Side-chain swaps in a minibinder for an HTH domain-containing protein

Target, an HTH domain-containing protein from Enterobacteriaceae: MFERQTRGSRMISIIIELYQSGSNTIDTLEEKFNVGTRTIYRDLEQLEPMVIRTSKGTYGLTTHVYRVLSRFIPNNTPD

Starting binder: MEEEEEKEELIELIDLFMRFFRAVMKRYKVKKENSKAVMRMMRSMKEKARKGLITKEELIEELKEAFDVLLDIIDEAKEEEEEEEQ

Backbone model:
Amino acid sequence: MFERQTRGSRMISIIIELYQSGSNTIDTLEEKFNVGTRTIYRDLEQLEPMVIRTSKGTYGLTTHVYRVLSRFIPNNTPD
Amino acid sequence: MEEEEEKEELIELIDLFMRFFRAVMKRYKVKKENSKAVMRMMRSMKEKARKGLITKEELIEELKEAFDVLLDIIDEAKEEEEEEEQ
């Protein structure tokens, strides 16, 4: 689905991607959103405190954010 | 799905983003006028949700727009800080 891509649209899309995948690496986010490493790190920094680093190079949502999104988007089955 | 539960889901999401936007704007020391403008956008979304006047899809689109405004405000604050240091 190709809609108008804005910075805000990318921020929301990253949150949804992390919700759907459970957690994600920098490399995967770079590929998915077709942006460079510095851009992804900047995006993730700007998404604090909703997005946290779970291990080196791996990011996910806080438990509270995940719970709120799971009520809003109930189809999340990250298998 | 019950109408009241749908409103609660929307309101929870909006409250989550309001807390997030406040934290980000404080971190980047955004001007008060800009902070008030963003929070007015968020409160407007919340009122629509309370009145059952906004769908999930519409809320997502409004959140994208609010995020665009927030990011512009952050960029402005960063540029002002850099100029003052020179």

The binder's first and third helices meet a largely helical site. Target Met11, Ile12, Leu47, Met50, Val68 and Phe72 offer nonpolar surface, while Arg7, Glu48 and Arg71 supply charge. All structures and changes in binding are computed, and none has been checked by experiment.

Each variant is built on the running best, initially the starting binder, and compared with it. Swapped residues belong to the binder, and their partners to the target.

1. Binder Phe67 lies against target Gly8, Met11, Ile12 and Leu47. What does Phe67 to Tyr do? Result: The swap is expected to reduce affinity and is dropped. Tyrosine keeps the same neighbors, but its hydroxyl finds no hydrogen bond, so it may be shielded from water without compensation.

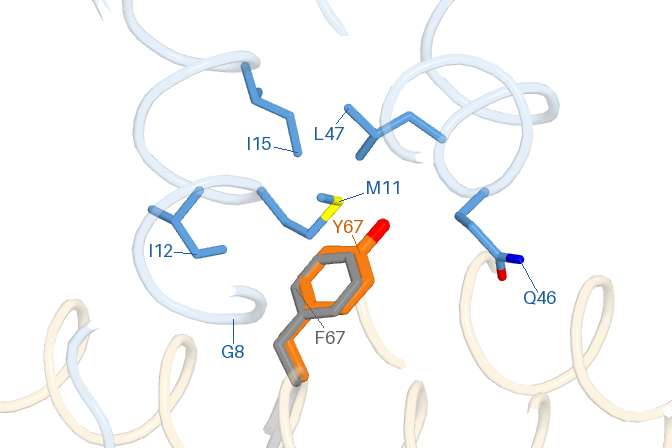
Phe67 to Tyr near target Met11, Ile12 and Leu47, with the old side chain gray, the new one orange and target residues blue. These views use one predicted model apiece and draw its polar contacts as dashes; some don't hold up in repeat predictions, and the text doesn't count them.

2. Binder Leu13 touches target Val68 and Phe72, Phe20 covers Leu47 through Met50, and Arg27 binds Glu48 and the Glu45 backbone. How do Leu13 to Gln, Phe20 to Leu and Arg27 to Lys fare together? Result: Affinity is expected to fall sharply, and the binder cannot be placed reliably. Lost nonpolar coverage may contribute, though no single swap can be blamed.

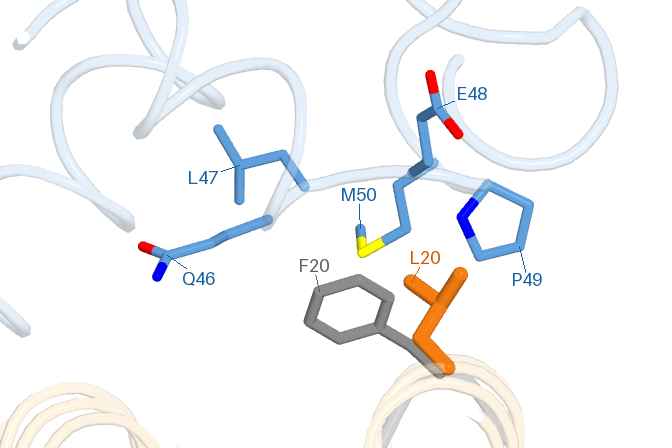
Phe20 to Leu, overlaid on the earlier pose, near target Gln46 through Met50.

3. Binder Phe20, in the first helix, rests on target Leu47, Glu48, Pro49 and Met50. What follows from Phe20 to His? Result: This is expected to enhance affinity and becomes the running best. Histidine gives up Pro49 but hydrogen-bonds to the Gln46 and Glu48 backbone. A polar ring probably suits this mix of nonpolar side chains and accessible backbone.

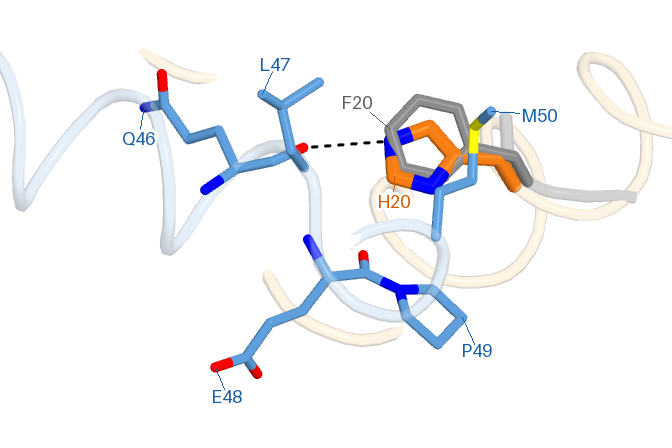
Phe20 to His beside target Gln46 through Met50.

4. Binder Leu13 now leans on target Phe72. What about Leu13 to Arg? Result: A large reduction in affinity is expected, with no dependable binding arrangement. Arginine likely brings charge into a nonpolar patch, close to the target's positive Arg71.

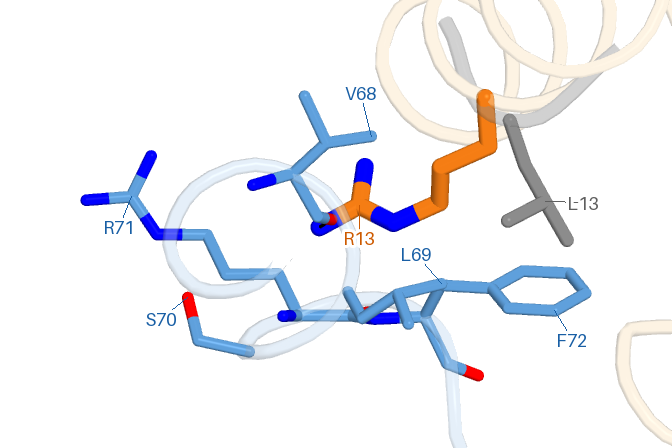
Leu13 to Arg near target Val68, Arg71 and Phe72.

5. Binder Glu12 forms salt bridges with target Arg67 and Arg71, Leu13 touches Phe72, and Val24 grazes Gln46 and Glu48. What comes of Glu12 to Arg, Leu13 to Trp and Val24 to Asn? Result: The set is expected to reduce affinity. Tryptophan spreads over Val68, Leu69 and Phe72, and asparagine bonds to the Glu48 backbone. However, binder Arg12 now sits near target Arg71, and trading attraction for repulsion may outweigh those gains.

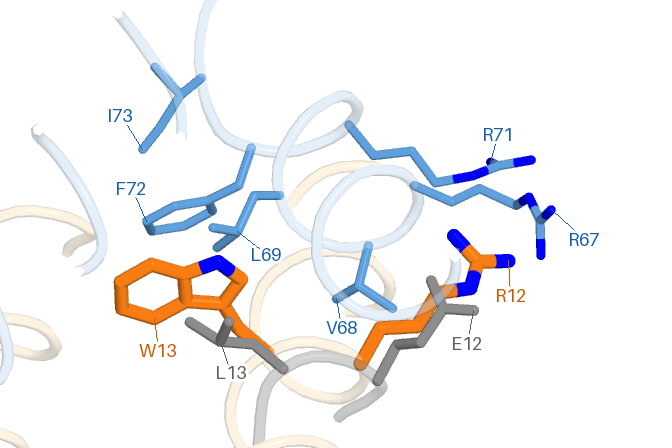
Leu13 to Trp and Glu12 to Arg near target Arg67, Val68, Arg71 and Phe72.

6. Binder Leu13 meets target Phe72, Leu16 nestles among Met50, Val65 and Val68, and Asp68 hydrogen-bonds to Thr6 and the Arg7 and Gly8 backbone. How do Leu13 to Trp, Leu16 to Phe and Asp68 to Thr compare? Result: Predicted affinity drops steeply, and the binder's placement is uncertain. The larger rings may crowd the interface, and threonine may not reproduce aspartate's bonds.

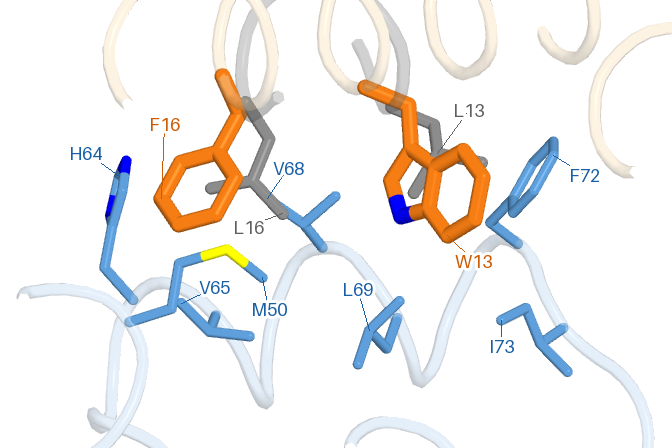
Leu16 to Phe and Leu13 to Trp near target Met50, Val65, Val68 and Phe72.

7. Binder Ala37 and Glu57 make no lasting contact with the target, while Lys64 touches Ser9 and Ile12. What is the effect of Ala37 to Met, Glu57 to Ala and Lys64 to Glu? Result: Affinity is expected to stay about level, so the running best stands. The first two positions remain unengaged. Glutamate keeps lysine's partners and adds Gly8, suggesting that charge matters little here.

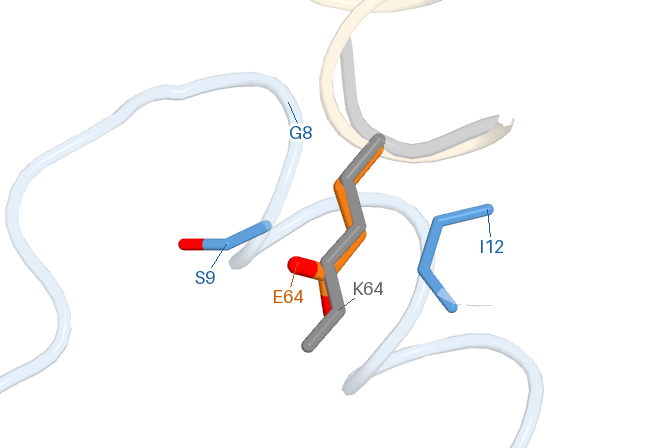
Lys64 to Glu beside target Gly8, Ser9 and Ile12.

8. Binder Lys64 reaches from the third helix to target Ser9 and Ile12. What happens with Lys64 to Ser? Result: Little change in affinity is expected, and lysine stays. Serine touches only Ser9, so this position's contact with Ile12 appears dispensable.

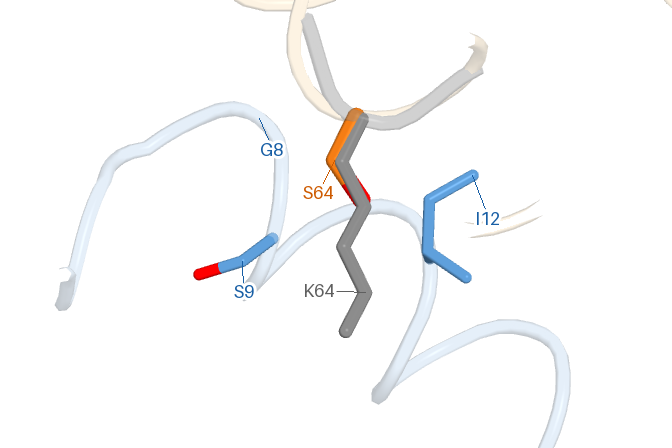
Lys64 to Ser beside target Gly8, Ser9 and Ile12.

9. Binder Phe67 still contacts target Gly8, Met11, Ile12 and Leu47. How does Phe67 to Tyr fare with binder His20 present? Result: Expected affinity is essentially unchanged, and the swap is not kept. Tyrosine now hydrogen-bonds to the Gln46 backbone, but His20 loses its own bond there, so the two effects may cancel.

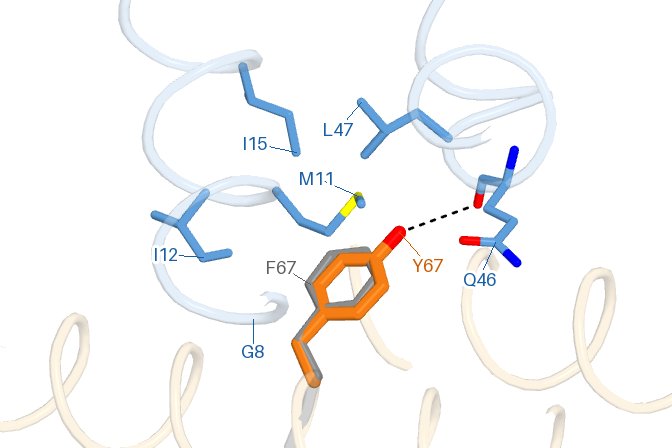
Phe67 to Tyr near target Met11, Ile12, Gln46 and Leu47.

10. Binder Leu16 contacts target Met50, Val65 and Val68, His20 bonds to the Gln46 and Glu48 backbone, and Leu71 touches Arg7, Met11 and Gln46. What do Leu16 to Ile, His20 to Glu and Leu71 to Phe do? Result: They are expected to reduce affinity greatly, and no reliable complex emerges. Glutamate cannot donate hydrogen bonds as histidine does and may repel target Glu48, though either reshaped nonpolar residue could also be responsible.

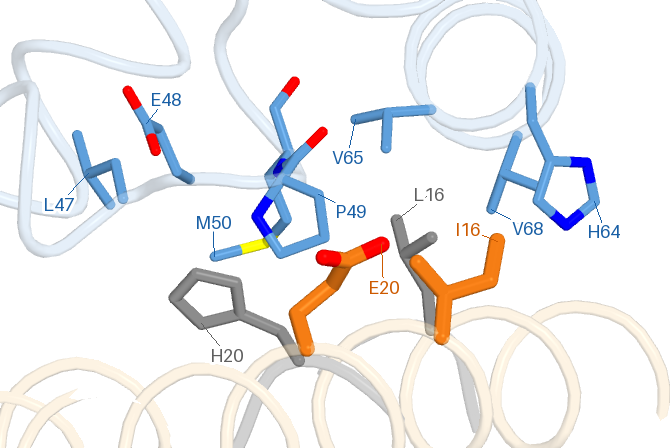
His20 to Glu and Leu16 to Ile near target Glu48, Met50, Val65 and Val68.

11. Binder Leu10 and Lys56 both touch target Phe72, with Lys56 also bonding to its backbone, and Phe67 sits against Gly8, Met11, Ile12 and Leu47. What about Leu10 to Met, Lys56 to Phe and Phe67 to Tyr? Result: Lower affinity is expected. Methionine and tyrosine keep the old partners. Phenylalanine reaches target Ile73 but forfeits the backbone bond, while binder Leu59 and Ile60 lose contact with Phe72. A looser fit around that ring is a plausible cause.

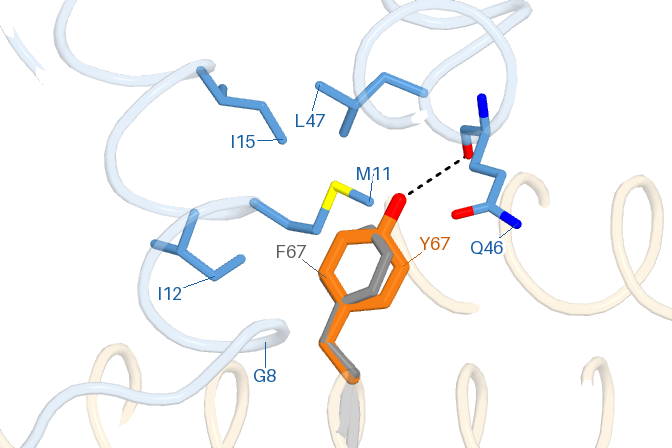
Phe67 to Tyr beside target Gly8, Met11, Ile12 and Leu47.

12. Binder Glu5 brushes target Arg71, Glu9 rests against it, and Phe67 covers Gly8, Met11, Ile12 and Leu47. How do Glu5 to Ile, Glu9 to Met and Phe67 to His fare? Result: This variant is expected to reduce affinity. Isoleucine is unengaged, methionine still meets Arg71, and histidine loses Ile12 and Leu47. Both the smaller ring and the loss of negative charge near Arg71 may contribute.

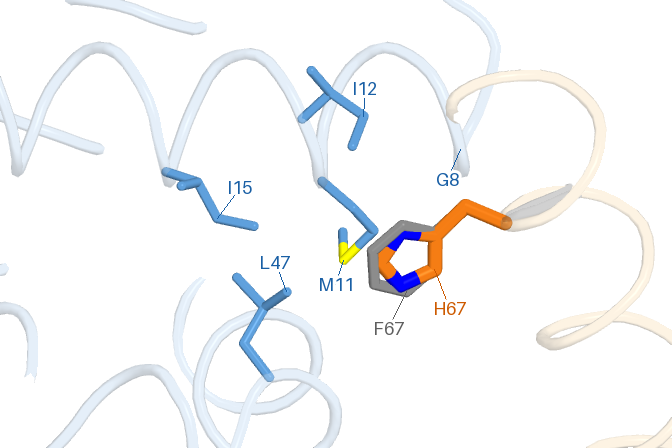
Phe67 to His near target Gly8, Met11, Ile12 and Leu47.

13. Binder Leu10 touches target Phe72, Arg19 skims His64, and His20 bonds to the Gln46 and Glu48 backbone. What follows from Leu10 to Val, Arg19 to Gln and His20 to Leu? Result: Expected affinity falls a long way, even though binder Arg27 gains a salt bridge with Glu48. Valine and glutamine keep the old partners. Leucine retains Leu47 and Met50 but lacks histidine's hydrogen bonds, a likely part of the loss.

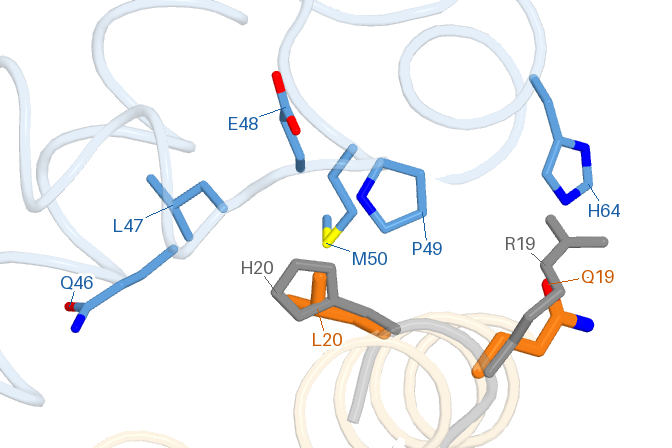
His20 to Leu and Arg19 to Gln near target Gln46 through Met50 and His64.

14. Binder Ile73, in the third helix, has no consistent partner on the target. What does Ile73 to Val do? Result: No real shift in affinity is expected, and isoleucine stays. Valine is equally uninvolved, which probably explains the tolerance.

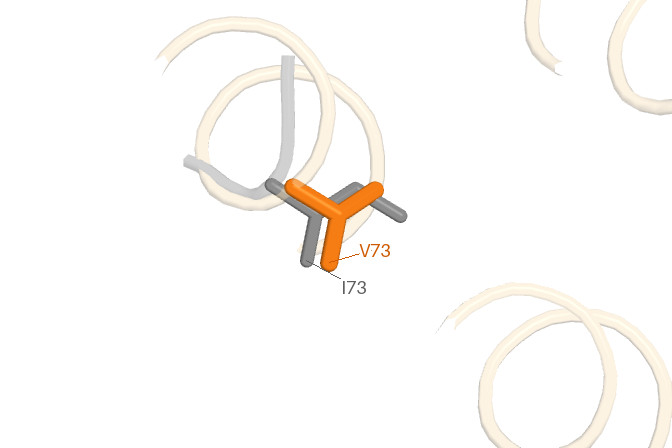
Ile73 to Val, with no target residue near enough to draw.

15. Binder Glu9 lies against target Arg71, Val24 grazes Gln46 and Glu48, and Phe67 contacts Gly8, Met11, Ile12 and Leu47. What comes of Glu9 to Ser, Val24 to Ser and Phe67 to Tyr? Result: The combination is expected to enhance affinity and becomes the running best. Binder Ser9 still touches Arg71, while Ser24 and Tyr67 both hydrogen-bond to Gln46. These bonds may outweigh binder Arg27's lost bonds to the Glu45 and Glu48 backbone and His20's lost packing against Glu48, but credit belongs to the set.

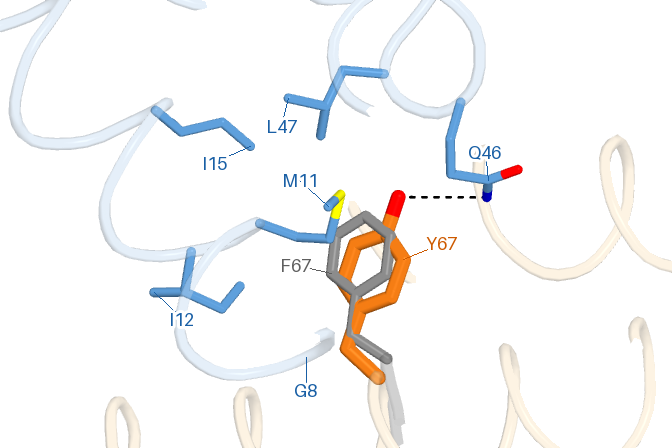
Phe67 to Tyr among target Met11, Ile12, Gln46 and Leu47.

16. Binder Lys64 still touches target Ser9 and Ile12. How does Lys64 to Glu fare in this setting? Result: Affinity is expected to hold roughly steady, so lysine remains. Glutamate adds Gly8, while binder Tyr67 loses Ile12. The position again seems indifferent to charge.

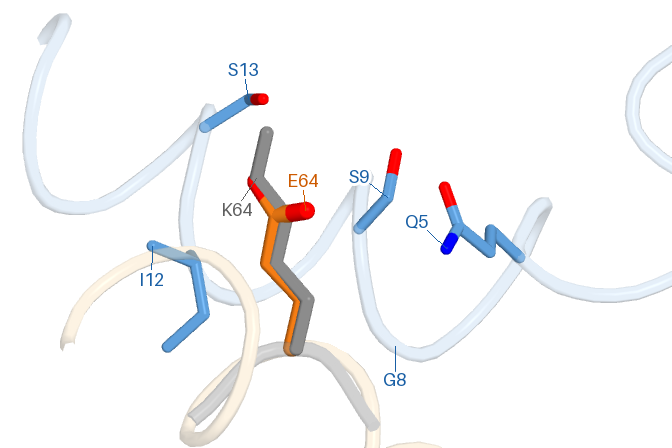
Lys64 to Glu near target Gly8, Ser9 and Ile12.

The best design overall is variant 15, carrying Glu9 to Ser, Phe20 to His, Val24 to Ser and Phe67 to Tyr. Its interface is modelled with confidence, and its expected affinity is far above the starting binder's.

Final binder: MEEEEEKESLIELIDLFMRHFRASMKRYKVKKENSKAVMRMMRSMKEKARKGLITKEELIEELKEAYDVLLDIIDEAKEEEEEEEQ

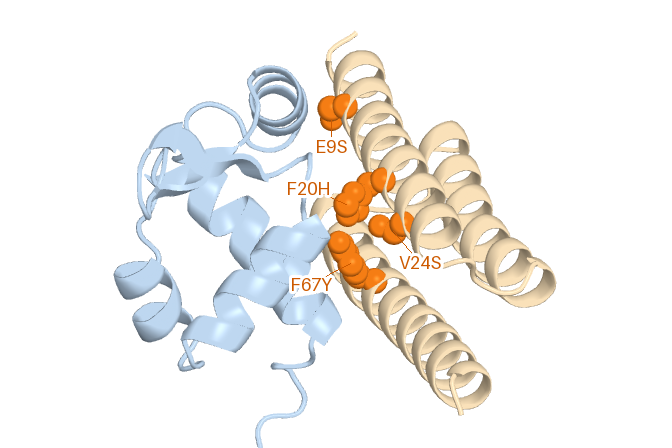
The final complex, with the target pale blue, the binder pale orange and side chains differing from the start as orange spheres.

For this target, the predictions favor nonpolar binder residues at positions 10, 13, 16, 17, 59 and 60, covering target Ile12, Met50, Val68 and Phe72. Near target Gln46 they favor polar contacts: histidine at binder position 20, and Ser24 with Tyr67 as part of a set, since tyrosine alone brings no gain. The modelled interface also keeps acidic binder Glu8, Glu12 and Asp75 facing target arginines, with Lys56 and Asp68 bonding to target backbone. Binder position 64 is tolerant. The predictions argue against arginine at position 13 and, less certainly because the swaps come in groups, against positive charge at 12, bulky rings at 13 and 16, leucine or glutamate at 20, phenylalanine at 56 and histidine at 67.